Interviewer: The target is shikimate kinase from Bacteroidota.

Target sequence: MNIYLLGYMGSGKTTVGKKLSRAMGCDFVDLDQQIESRIGQSIADFFSEKGEDEFRKIEREELQQTFQMKSMIVSLGGGTPCFFDNLEEINKNGKSVYLKLSATSLALRLQNAKTSRPIIQGLTDGELFEFVQQQLGEREQFYNRAHVIIKGESLEIKELVQLLEN

Starting binder: SKELEKKLVKLAKEYVKFVRPYRVFMKKVNKEMEENGGKLSEELEEEYRKWLKENRKYMRLLAPFEEAVKQ

Backbone model:
Amino acid sequence: MNIYLLGYMGSGKTTVGKKLSRAMGCDFVDLDQQIESRIGQSIADFFSEKGEDEFRKIEREELQQTFQMKSMIVSLGGGTPCFFDNLEEINKNGKSVYLKLSATSLALRLQNAKTSRPIIQGLTDGELFEFVQQQLGEREQFYNRAHVIIKGESLEIKELVQLLEN
Amino acid sequence: SKELEKKLVKLAKEYVKFVRPYRVFMKKVNKEMEENGGKLSEELEEEYRKWLKENRKYMRLLAPFEEAVKQ
């Protein structure tokens, strides 16, 4: 059975996914990395060049290919569950886990990222919080339909393993 | 792509300005939907649909923002 990690940007899906895969003795895949491998460029550049509709089609195709795999931990892009029937298909073909963080926690993580990014520096702290709060609010209607919802601020991998094995 | 990042910063600032006046309105919408099984009064529903249409324009334009933040 595959495990799908859902969450907003900054939730730690890749870090948690790698730790979880080691603890459970299974493989890890980052869906965004699979997509970038296929398209031969960054997702941001692809959006600029081809637009969101083309990206979301490719994203859906790559997601659907993971349904044929076994014993995988798959980290999803923040938008992946929010399009088409992706969330329903994820829940049908695997076990979904929402790494839930508050907008405050997410904004702080984005502000404190090790690499200062011009796009983060171009917003005040208040603007970033408002942007995160609104976008998270729109996406959480999808994330909250995950099989497992867990607080990401103080997550311990042993706890997550226990939840997934029960 | 510095030009993409500058555009995304500008759009993000415009989005924040767009949503700010609707904070009280959105609390009202969320409360009514929770209390009435996702239904809104006719007046509130009309304004909410207009808001949704504009919000979707922003979300489509800002889709690359998340990826630019990740690298």

Designer: Every structure and binding effect here is a computed prediction, plausible at best and never measured.

Interviewer: The binder's E67, on its second helix, rests against target I43 and A44, close to D32. Would E67Y make the complex more or less stable?

Designer: Much more stable, the prediction says, and this variant becomes the baseline. Y67 keeps both neighbors and reaches target F47 and F55, while binder R60 gains a salt bridge to target E52. The mutation probably helps twice, removing a negative charge near D32 and laying an aromatic ring on a hydrophobic patch.

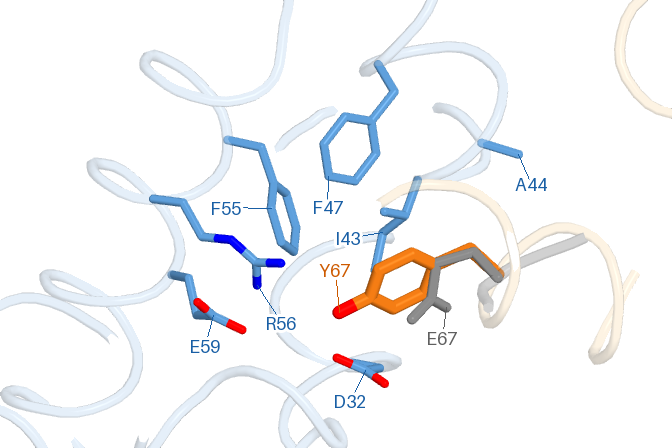
E67Y near target D32, I43, A44, F47 and F55, with the old side chain gray, the new one orange and target residues blue. The close-ups each come from a single predicted structure, whose polar contacts are dashed; the description keeps to bonds found in a majority of the models.

Interviewer: Next door, binder E66 touches target M9, hydrogen-bonds to the G78 backbone and forms a salt bridge with R139. Should E66Q go into affinity maturation?

Designer: No, it is predicted to undermine binding, so E66 stays. Glutamine still touches M9 and hydrogen-bonds to R139, but the charge pairing and the G78 bond are gone. The two side chains are nearly the same shape, which suggests the carboxylate itself matters.

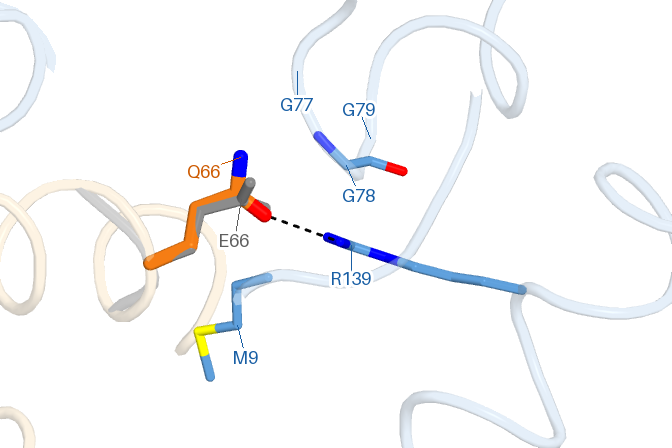
E66Q with target M9, G78 and R139.

Interviewer: Binder V19, on the first helix, meets target Q134, and M59, on the second, meets target Q135. Which way, if any, would V19I+M59E move binding?

Designer: Upward in the prediction, and both mutations join the baseline. I19 still lies against Q134, perhaps fitting more snugly with its extra carbon. But binder E59 sits near the like-charged target E138, and binder N55 loses its hydrogen bond to that residue. The contacts don't explain the gain, and neither mutation can be credited alone.

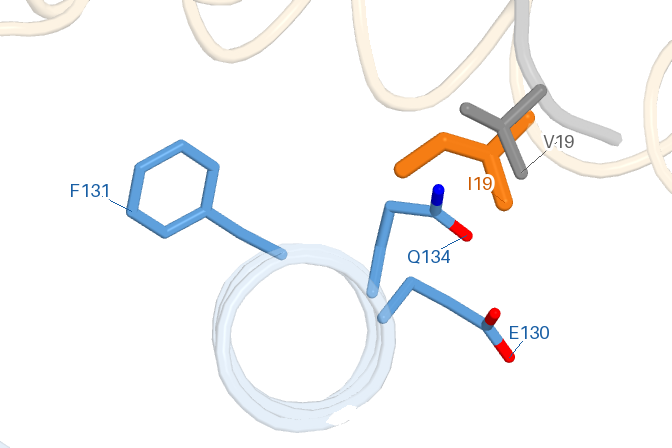
V19I with target E130, F131 and Q134.

Interviewer: Near the binder's C-terminus, A68 grazes target A44, R117 and I119. Binder V69 nestles against target M9, I119 and I120, and its backbone hydrogen-bonds to R117. What do you expect from A68L+V69A?

Designer: Binding is likely comparable to the baseline, which stays. L68 settles against A44 and I119, while A69 keeps only I120. Added bulk at one position might offset the loss at the other, or both changes might matter little.

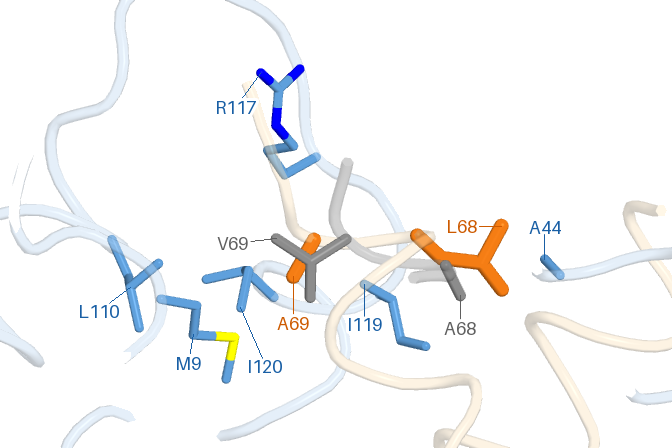
A68L+V69A with target M9, A44, R117, I119 and I120.

Interviewer: Binder L61 has no lasting contact with the target, and V69 has those just described. Would L61A+V69A strengthen the grip?

Designer: No, predicted binding stays roughly where it was, so neither is kept. A61 makes no lasting contact either, and A69 again holds only I120. With no larger neighbor to compensate, this suggests that valine's extra contacts contribute little.

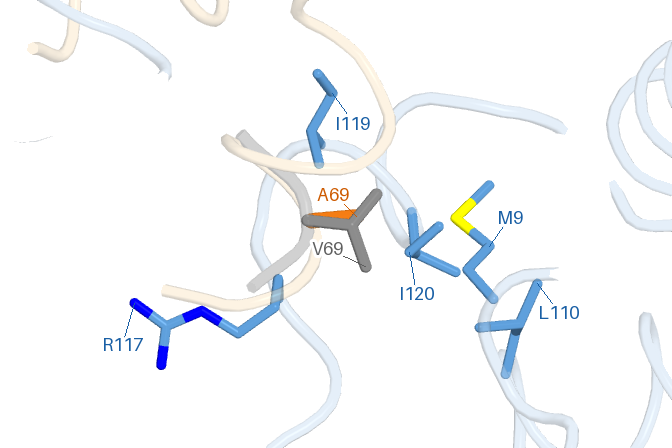
V69A with target M9, R117, I119 and I120.

Interviewer: Binder Y22 only brushes target Q134 and E138, while binder A63 sits against target F47 and E52. With Y22E+A63V, is the complex more or less stable?

Designer: Far less stable by prediction, and the pair is dropped. No reliable binding arrangement emerges, so there are no new contacts to read. A branched valine may crowd a spot that fits alanine, or glutamate may be repelled by E138. Either mutation could be responsible.

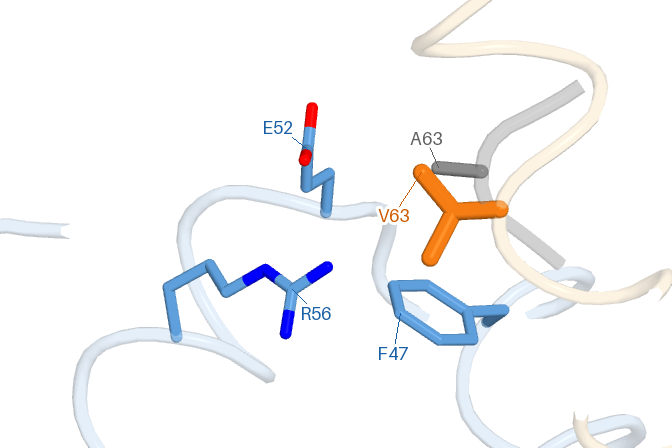
A63V with target F47, E52 and R56.

Interviewer: Binder L62 leans on target F131, and the terminal Q71 just reaches target R117. Do L62E+Q71N belong in a maturation round?

Designer: No, they are predicted to weaken binding greatly, and the baseline stands. E62 trades F131 for target Q135 and a salt bridge with R139, and the N71 backbone hydrogen-bonds to R117. The binder shifts, however: its R23 loses bonds to target E130 and Q133, and its L4 leaves target A44. I suspect the charge replacing a hydrophobic contact, though this pair can't isolate it. A new salt bridge doesn't guarantee a better interface.

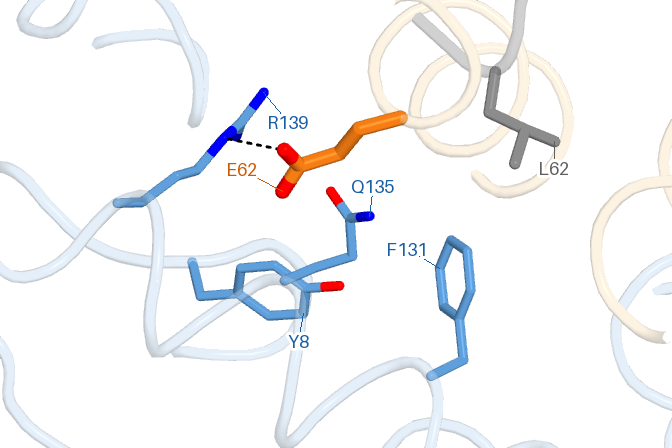
L62E with target Y8, F131, Q135 and R139.

Interviewer: Binder E45, on the second helix, makes no persistent contact with the target. In what direction, if any, does E45Q move binding?

Designer: Sharply downward in the prediction, so E45 is retained. Q45 makes no persistent contact either, yet on the first helix K13 loses its contact with target L123 and V16 with target F131. An indirect effect on the binder's shape is possible, but the contacts leave so large a drop unexplained.

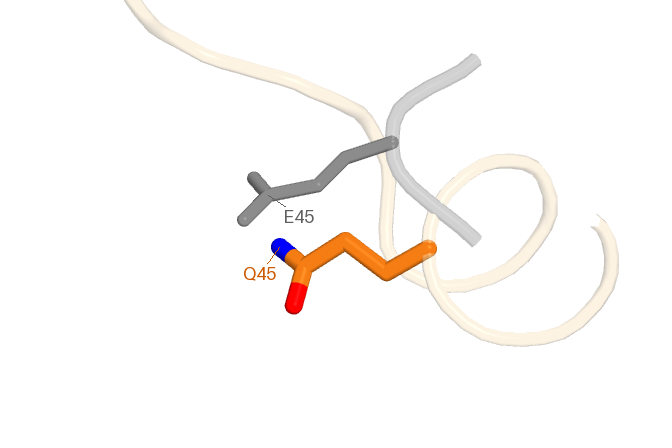
E45Q, with no target residue close enough to be drawn.

Interviewer: Binder L4, near the N-terminus, touches target A44. Binder N55, in the second helix, now only skims target Q134 and E138. Give the expected outcome for L4K+N55P.

Designer: Likely severely impaired relative to the baseline, so both are discarded. The binder can't be placed on the target with any confidence. Proline is the natural suspect, since it lacks the backbone hydrogen a helix needs for bonding, but lysine also changes a hydrophobic contact, and their effects can't be separated.

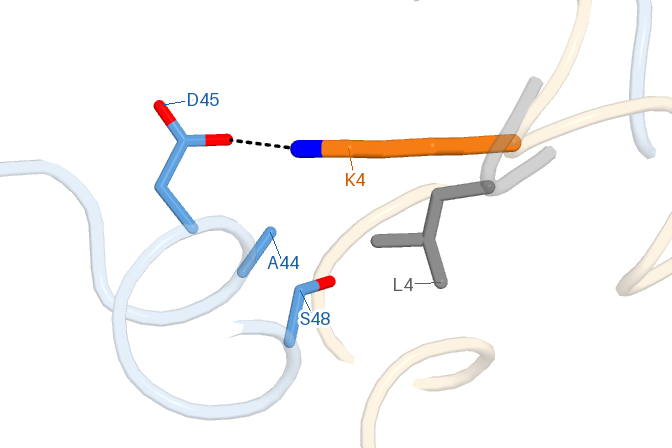
L4K with target A44, D45 and S48.

Interviewer: Binder L8 rests on target I119, and A68 lightly touches that residue, A44 and R117. Would L8M+A68L tighten the hold?

Designer: No, modelled binding hardly changes, and the baseline remains. M8 keeps I119, while L68 contacts A44 and I119 and makes a backbone hydrogen bond to R117. Binder V69 loses I119, though, so the hydrophobic side chains may simply be sharing out the same surface differently.

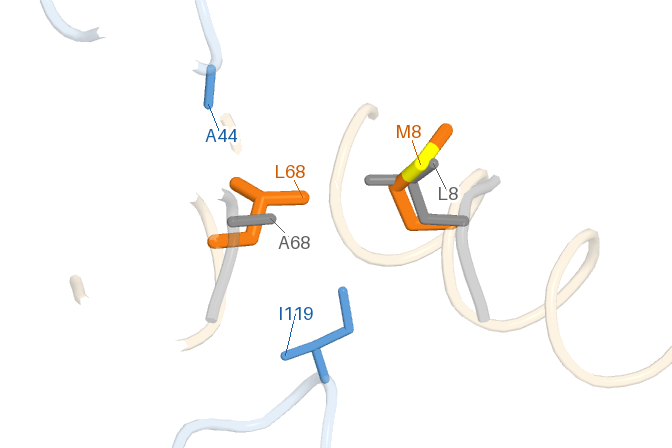
L8M+A68L with target A44 and I119.

Interviewer: Binder R60 forms salt bridges with target E52 and D53. If R60K went in, would the complex be more or less stable?

Designer: About equally stable, as computed, so arginine stays. Lysine retains the positive charge and pairs with D53 only. The bridge to E52 appears dispensable, perhaps because water competes well for such charged groups.

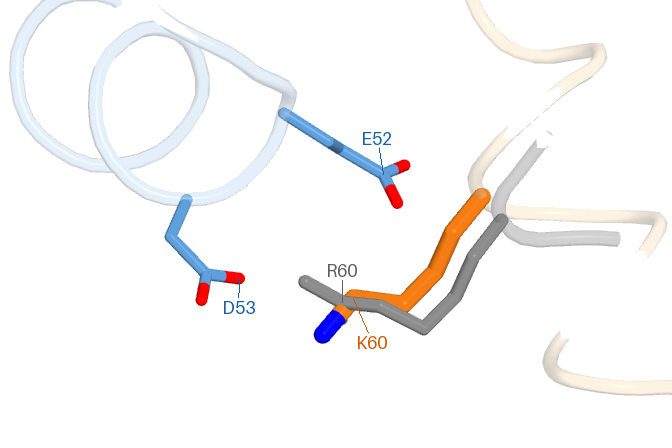
R60K with target E52 and D53.

Interviewer: Take V69A alone, at the binder position that contacts target M9, I119, I120 and R117. Should it enter maturation?

Designer: It's optional, since predicted binding seems unaffected, and the baseline keeps valine. A69 touches only I120, while binder L4 picks up target S48 and binder Y67 picks up target D32. This agrees with both paired variants: a residue can have several contacts and still be replaceable.

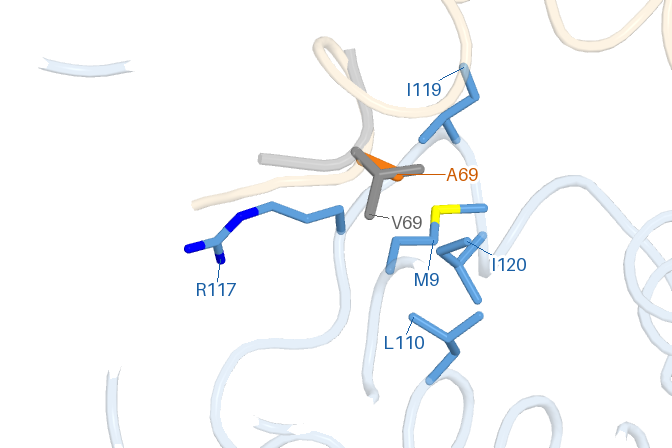
V69A with target M9, R117, I119 and I120.

Interviewer: Return to binder N55, with its faint contact to target Q134 and E138. Which way would N55K move binding?

Designer: Neither way; the prediction stays put, as does the baseline. K55 forms a salt bridge with E138, but the cost of ordering a long, flexible side chain and displacing water may cancel the attraction. The position evidently doesn't require asparagine.

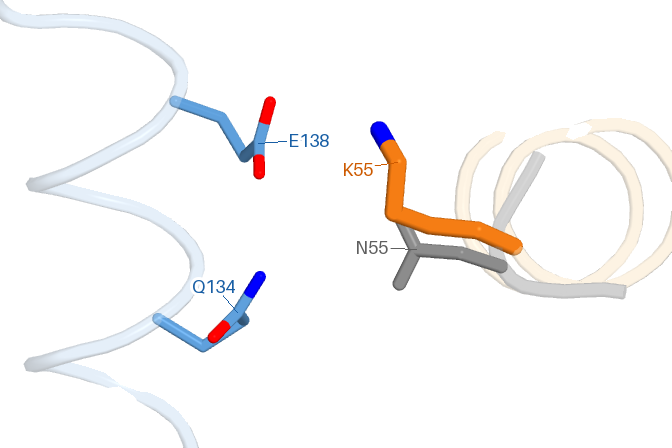
N55K with target Q134 and E138.

Interviewer: Consider R60T, at the binder arginine that pairs with target E52 and D53. How is it expected to compare with the baseline?

Designer: Likely comparable, and it isn't adopted. Threonine hydrogen-bonds to E52, and binder Y67 gains contact with target D32. Both salt bridges vanish without evident cost, so a small polar group seems to be enough here.

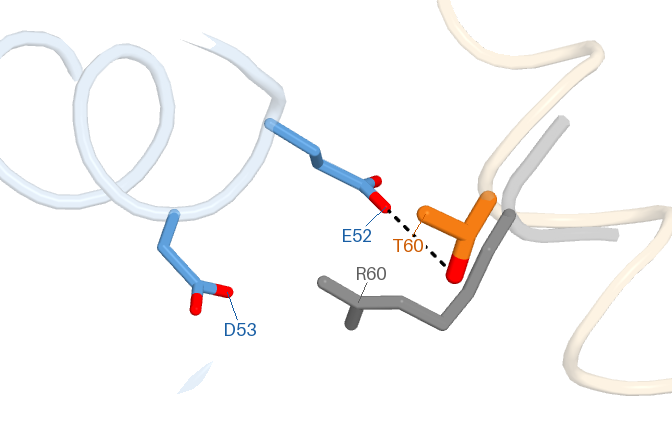
R60T with target E52 and D53.

Interviewer: Binder E5 lies just within reach of target P118 and I119, and binder K70 forms a salt bridge with target D32. Would E5R+K70Q strengthen the grip?

Designer: No, computed binding remains about level, and neither is carried forward. R5 lies against P118 and I119, presumably through its hydrocarbon stretch, while Q70 scarcely meets D32. Binder V69 gains packing against target R117, and binder F65 loses target I120. Gains and losses may balance, so I can't call the D32 bridge unimportant.

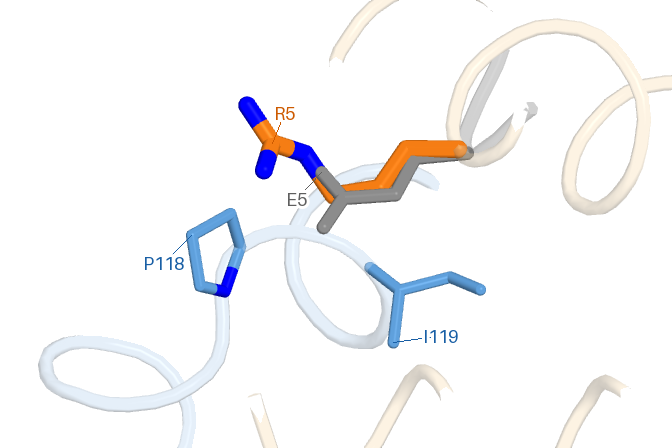
E5R with target P118 and I119.

Interviewer: And R60Y, again replacing the binder's partner for target E52 and D53? Is that complex more or less stable?

Designer: Less stable, according to the prediction, so R60 remains. Tyrosine rests against E52 with no salt bridge or hydrogen bond. Lost charge alone can't be the reason, since threonine is tolerated. More likely, this acidic patch needs some polar bond, which arginine, lysine and threonine all supply and the bulky ring does not.

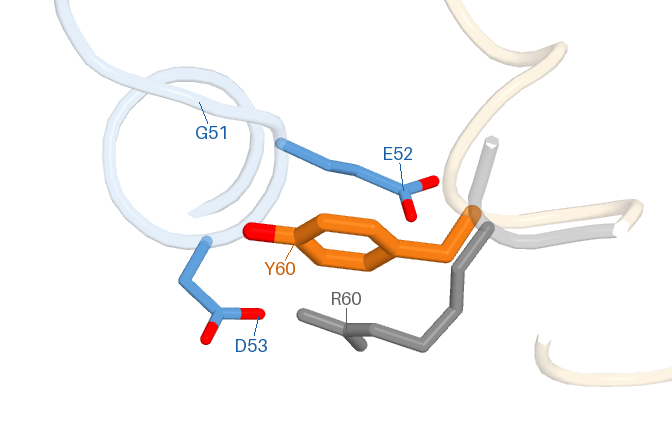
R60Y with target G51, E52 and D53.

Interviewer: Which design comes out best overall?

Designer: The one carrying V19I+M59E+E67Y, which has a confidently modelled interface and is predicted to bind far better than the starting binder.

Final binder: SKELEKKLVKLAKEYVKFIRPYRVFMKKVNKEMEENGGKLSEELEEEYRKWLKENRKYERLLAPFEYAVKQ

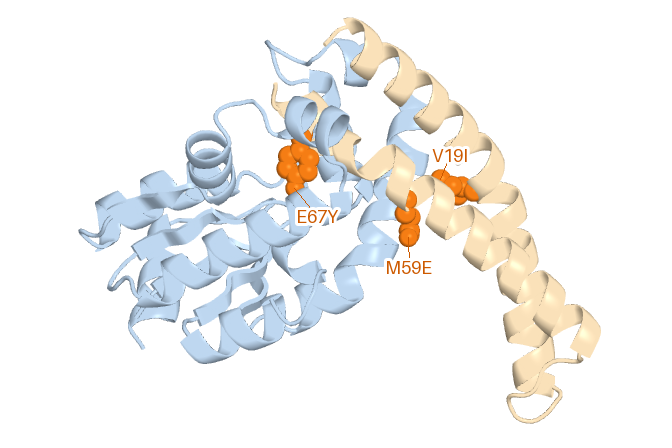
The whole final complex, with the target pale blue, the binder pale orange and side chains that differ from the start as orange spheres.

Interviewer: So what does this target want from a binder?

Designer: The predictions most clearly favor an aromatic residue at binder position 67, covering target I43, A44, F47 and F55, and a carboxylate at 66, facing target R139 and the G78 backbone. Around them, the modelled interface has binder F65 against target M9, I119, I120, L123 and F131, leucine at 62 on F131, and a small alanine at 63 beside F47. On the binder's first helix, L8, V9, A12, Y15 and V16 extend the hydrophobic surface, while K13, R20 and R23 pair with target E127 and E130. Most of these are supported by their contacts rather than by individual mutations. Binder I19 and E59 are favored as a pair.

There is some freedom at binder positions 8, 55, 61, 68 and 69, and position 60 accepts a positive or small polar side chain. The predictions argue against an acid at 67, glutamine at 66 or 45, and tyrosine at 60. With less certainty, because they come from paired mutations, they also argue against charges at 4, 22 or 62, extra bulk at 63, and proline at 55 within the helix.